Client: The target is a C40 family peptidase from Gilvibacter: MKKYYLLPLLLLMIACGSKQNTRTSRTTKTTTRTTSSATNSNAKAEQIISYAKSFEGVKYRYGGTSRSGMDCSGLIFTAFKQAGFQLPRVSRDMATRGKAISLSQINPGDLLFFQTNKSRNVINHVGLIVSNSGGEISFIHATTSRGVIVSKLTENYWRSAFVGARRVL

The starting nanobody, numbered sequentially, is: QVQLVESGGGLVQAGGSLRLSCAASRSTNSVDIDGWYRQAPGKQRELVADILLDGSLNYADSVKGRFTIARDNAKNTAYLQMNSLKPEDTAVYYCNAKDYAVLRRELWGQGTQVTVSS

Consultant: All structures and outcomes here are model predictions, so experiments might show different effects on binding.

Client: The first mutant combines S30P in CDR1 with D54G in CDR2. S30 rests against target A100, and D54 grazes target G134, G135 and T154. How does it fare?

Consultant: It comes out ahead in the prediction and becomes the incumbent. P30 lies along target A100, I101 and S102, while G54 still skims the glycines. Binder N29 loses its hydrogen bonds to target S102, but binder R104 gains one to the target's F162 backbone. Proline may stiffen the loop and glycine may ease crowding, though neither mutation can be credited alone.

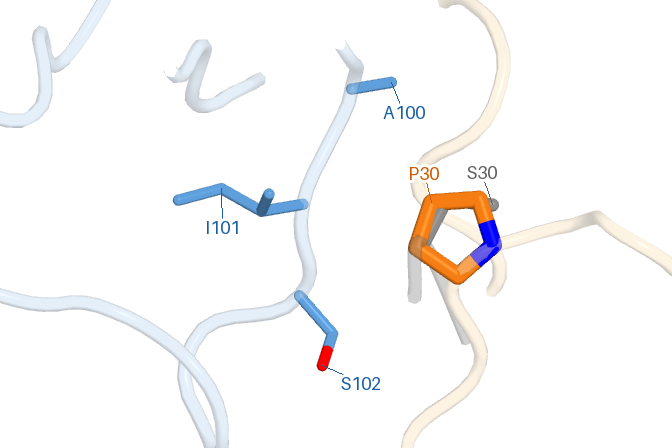
S30P beside target A100, I101 and S102, with the old side chain gray, the new one orange and target residues blue. Only one of the repeated predictions is pictured each time, with dashes for its possible hydrogen bonds; the discussion ignores those that don't recur across predictions.

Client: What about Y100I with R104S, in CDR3? Y100 contacts target S102, L103 and F162. R104 leans on target V163 and hydrogen-bonds to the backbone there and at F162.

Consultant: The pair comes out far behind in the prediction, with no reliable placement on the target. Losing both an aromatic ring and a long side chain probably strips away too much packing.

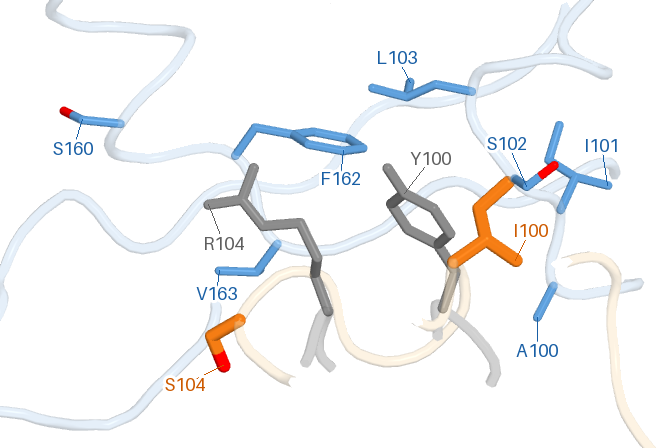
Y100I and R104S overlaid on the incumbent's pose, near target S102, L103, F162 and V163.

Client: Suppose Y100R replaces that ring, together with V31Y in CDR1, where valine only brushes target S102?

Consultant: In the prediction, this mutant comes out far behind and finds no convincing pose. Arginine may suit the hydrophobic patch poorly, or tyrosine may crowd CDR1.

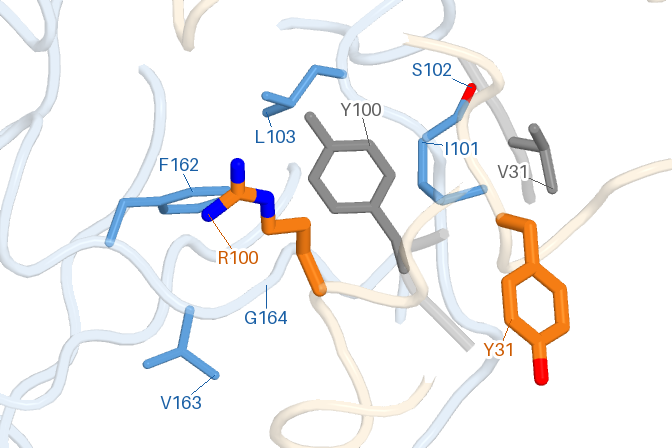
Y100R and V31Y, with target I101, S102, L103 and F162.

Client: And V31A alone, trimming the valine that brushes target S102?

Consultant: It comes out far behind, and the predicted docking becomes uncertain. So faint a contact doesn't explain that. Valine may instead support the shape of CDR1.

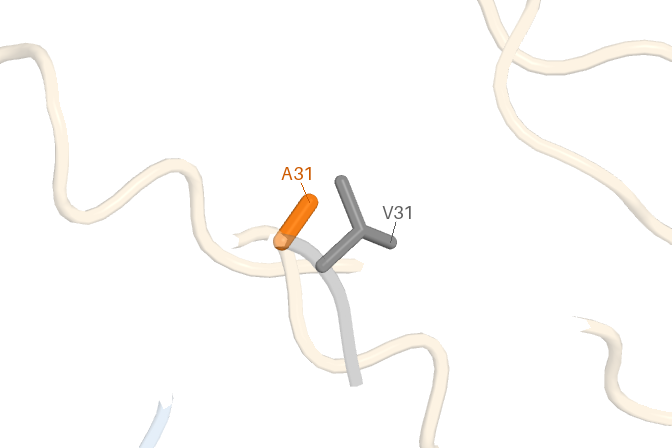
V31A, with no target residue close enough to draw.

Client: Next is D32G with L53D. In CDR1, D32 hydrogen-bonds to target S102 and S104 and to the backbone of target L103 and S104. In CDR2, L53 sits against target L153, T154 and R159.

Consultant: Together they come out far behind in the prediction, without a dependable pose. Glycine removes the carboxylate, while aspartate puts charge beside a target leucine. Either could be responsible.

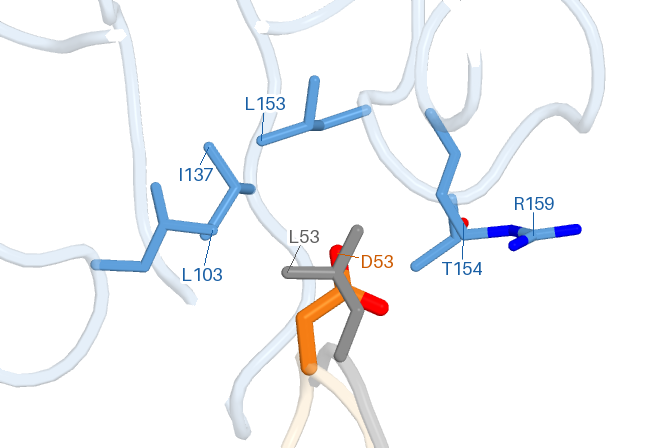
L53D overlaid on the incumbent's pose, near target L153, T154 and R159.

Client: How about L53N with Y100T? These replace the leucine against target L153, T154 and R159, and the ring against target S102, L103 and F162.

Consultant: Far behind is where this mutant comes out, with no clear predicted binding mode. Both replacements are polar and probably cover the hydrophobic surface poorly, but their effects can't be separated.

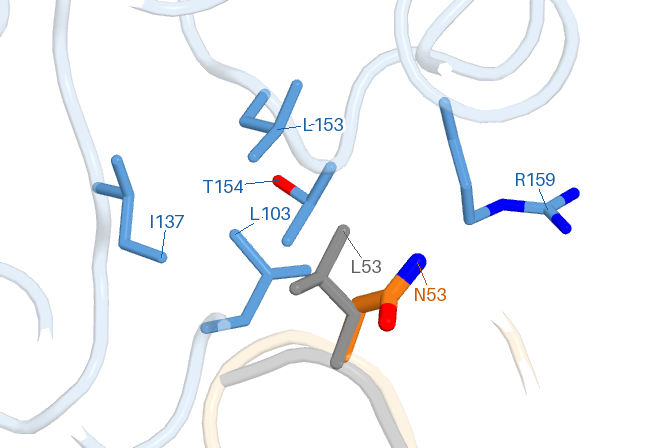
L53N overlaid on the incumbent's pose, near target L103, L153, T154 and R159.

Client: What does D32G do by itself, given the aspartate's hydrogen bonds along target S102 to S104?

Consultant: Even alone it comes out far behind in the prediction, leaving the pose unresolved. A carboxylate can accept hydrogen bonds from serine hydroxyls and backbone amides at once, so D32 probably anchors this target loop.

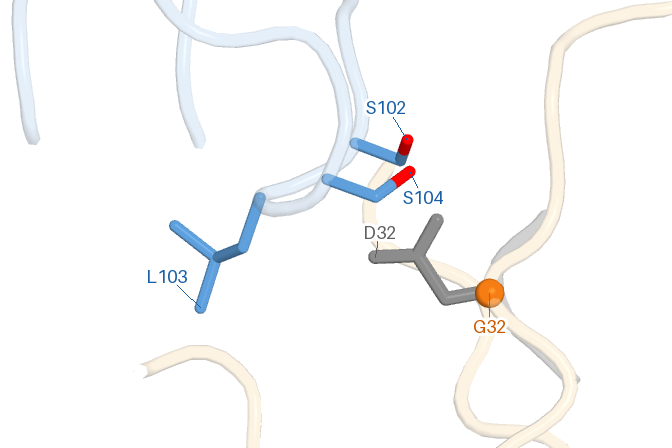
D32G overlaid on the incumbent's pose, beside target S102, L103 and S104.

Client: And L53S by itself, at the contact with target L153, T154 and R159?

Consultant: The serine mutant comes out far behind, with no trustworthy predicted complex. This site seems to need nonpolar bulk against the target's leucine and the hydrocarbon stem of its arginine, which fits the aspartate and asparagine mutants too.

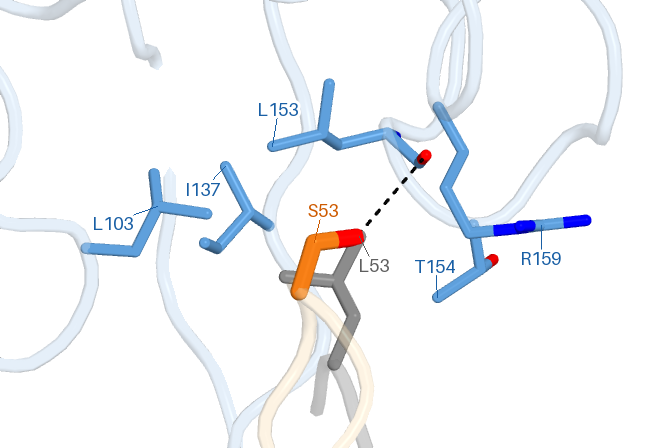
L53S, with target L103, I137, L153, T154 and R159.

Client: D32W puts a large ring where aspartate bonds to target S102, L103 and S104. What happens?

Consultant: It comes out far behind in the prediction and has no settled pose. With glycine and tryptophan faring alike, the likely requirement is a compact hydrogen-bond acceptor.

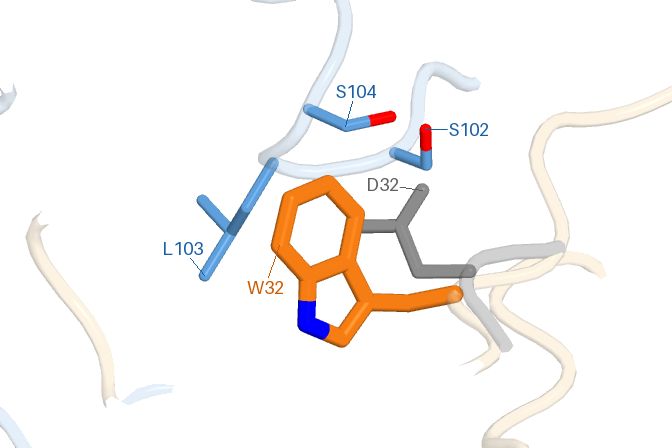
D32W overlaid on the incumbent's pose, beside target S102, L103 and S104.

Client: What about Y100G alone, removing the ring that meets target S102, L103 and F162?

Consultant: That comes out far behind, and the prediction no longer places the nanobody with confidence. This isolates Y100 as important, probably for its broad packing face, although glycine may also loosen CDR3.

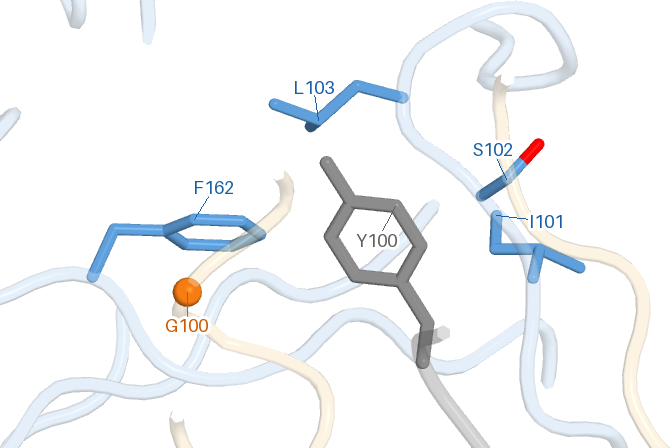
Y100G overlaid on the incumbent's pose, near target I101, S102, L103 and F162.

Client: The binder's own L103, in CDR3, nestles against target I123 and V163. How does L103F do?

Consultant: It comes out behind in the prediction. The ring keeps those partners and reaches target A95 and G164, while binder Y100 picks up target I101. However, binder R104 loses its backbone hydrogen bond with target V163. The larger side chain may nudge CDR3 off that strand, at a cost the added contacts don't repay.

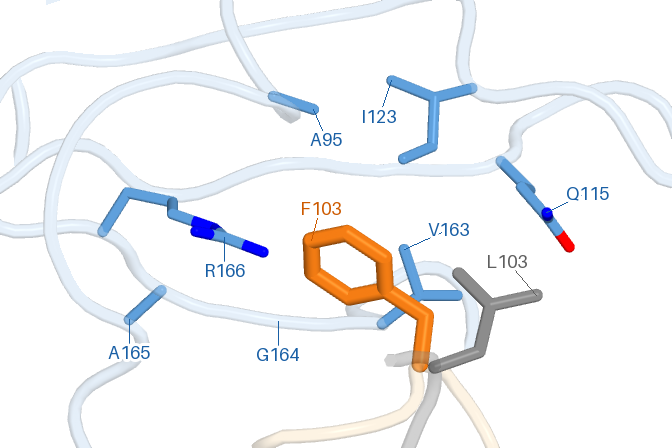
L103F among target A95, I123, V163 and G164.

Client: And L53I, again where leucine meets target L153, T154 and R159?

Consultant: This one comes out ahead in the prediction and takes over as the incumbent. I53 keeps target L153 and R159 and trades T154 for target L103. Unlike the polar replacements, it preserves hydrophobic bulk, and its branching may fit better between the target's leucines.

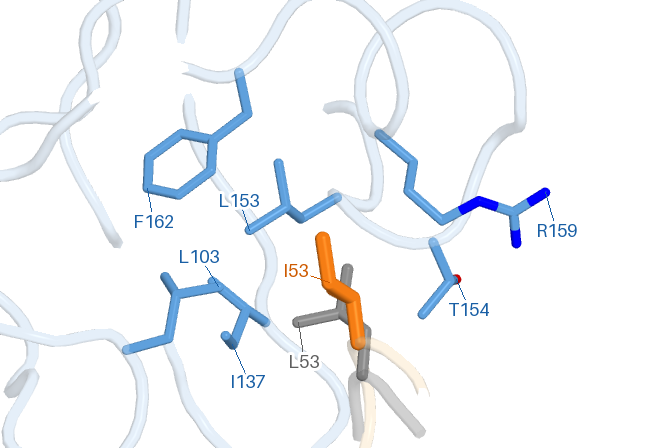
L53I among target L103, L153, T154 and R159.

Client: G55N changes a CDR2 residue with no lasting target contact. What is the result?

Consultant: The prediction has it coming out ahead, so the incumbent now carries N55 too. The asparagine lightly touches target G134 and G135, and binder Y100 gains target I101. These small changes don't clearly explain the gain, though asparagine may steady the CDR2 turn.

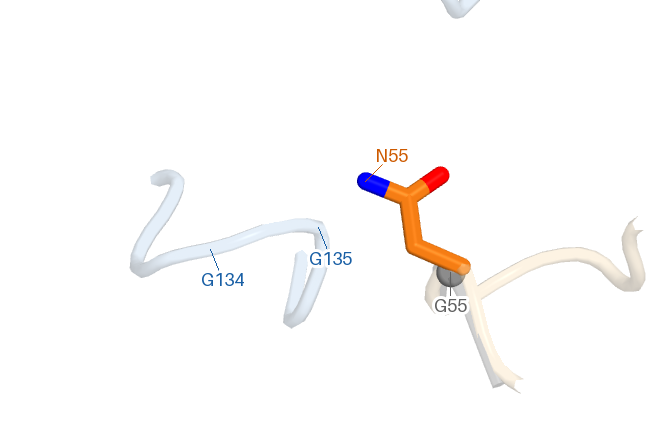
G55N beside target G134 and G135.

Client: Next door is G54S, where glycine skims target G134, G135 and T154.

Consultant: It comes out far behind in the prediction. Serine makes the same light contacts, but binder I53 loses target L153 and binder Y100 loses target I101. Binder R104 swaps its packing against target F162 for a hydrogen bond to that residue's backbone. The turn may prefer glycine's backbone freedom, which would also fit the earlier gain when D54 was replaced.

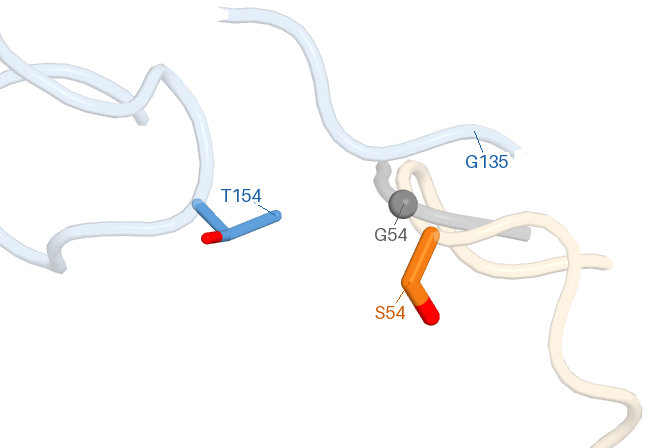
G54S beside target G135 and T154.

Client: What of Y100Q, now that the tyrosine spans target I101, S102, L103 and F162?

Consultant: Glutamine comes out far behind, with no credible predicted pose. Like every other replacement tried here, it lacks an aromatic ring, which suggests that this patch needs a broad, flat surface.

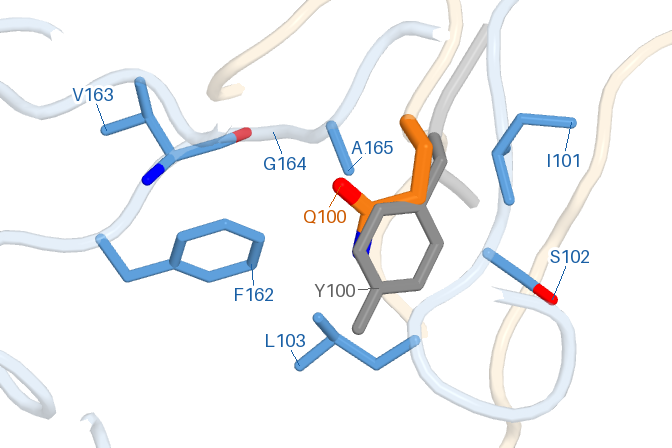
Y100Q, with target I101, S102, L103 and F162.

Client: How about I33P, at a CDR1 position that makes no steady contact with the target?

Consultant: It comes out about level in the prediction, so the incumbent keeps I33. Proline also stays off the target. Binder R26 gains a hydrogen bond to target S104 and contact with target Q105, while binder Y100 loses target I101. These shifts may offset each other.

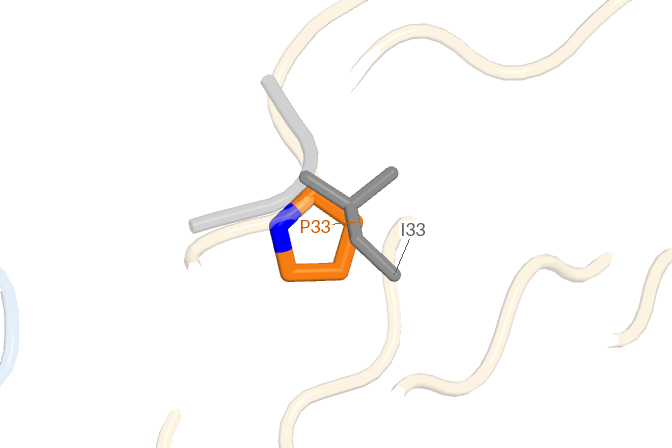
I33P, with no target residue near enough to show.

Client: And I33P together with L103I? Binder I33 stays clear of the target, while binder L103 meets target I123 and V163.

Consultant: This combination comes out far behind in the prediction. I103 keeps both partners and binder N73 reaches target S104, but binder R104 loses its packing against target F162 and its backbone bond with target V163. Since I33P alone is neutral, L103I is the likelier cause. As with phenylalanine, a different shape may pull the neighboring backbone off the strand.

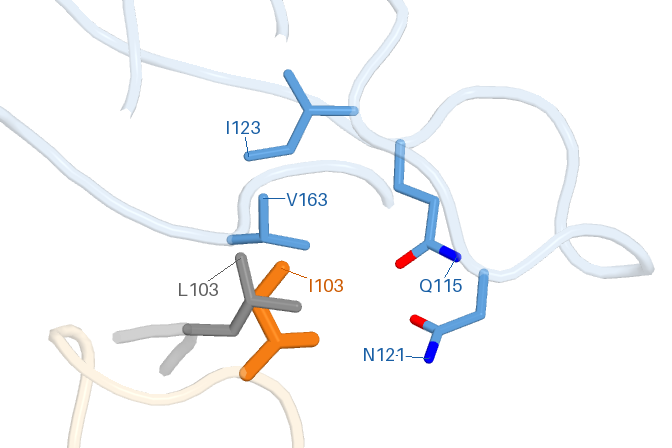
L103I, with target Q115, N121, I123 and V163.

Client: Which design is best overall?

Consultant: The incumbent with S30P, L53I, D54G and G55N comes out far ahead of the start in the prediction, with a confidently modelled interface. Its sequence is: QVQLVESGGGLVQAGGSLRLSCAASRSTNPVDIDGWYRQAPGKQRELVADILIGNSLNYADSVKGRFTIARDNAKNTAYLQMNSLKPEDTAVYYCNAKDYAVLRRELWGQGTQVTVSS

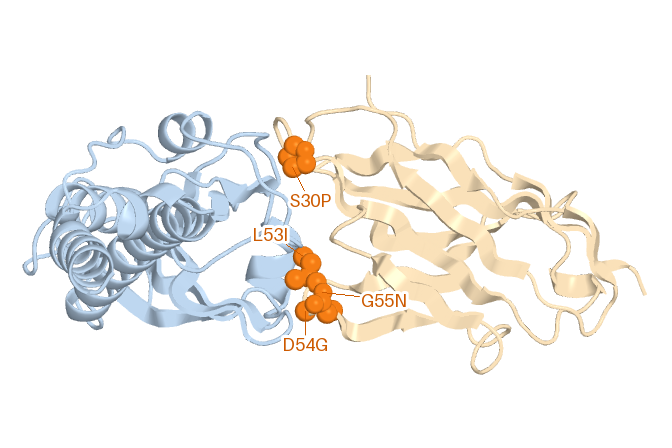
The final complex, with the target pale blue, the binder pale orange and side chains that differ from the start as orange spheres.

Client: So what does this target want from a binder?

Consultant: The predictions favor a compact hydrogen-bond acceptor, binder D32, at target S102 to S104, flanked by hydrophobic packing. Binder Y100 supplies an aromatic face to target I101, S102, L103 and F162, and binder I53 supplies branched nonpolar bulk to target L103, L153 and R159. Binder L103 fits against target I123 and V163, apparently letting binder R104 pair its backbone with V163.

Around that core, they favor V31, G54 and N55 in the binder, with P30 along target A100 to S102, although the proline is never tested alone. They disfavor removing the carboxylate at binder position 32 or the ring at 100, placing polar residues at 53, and trimming V31. They also disfavor serine at 54 and reshaping binder L103 at the expense of the neighboring backbone bond, even when that adds contacts.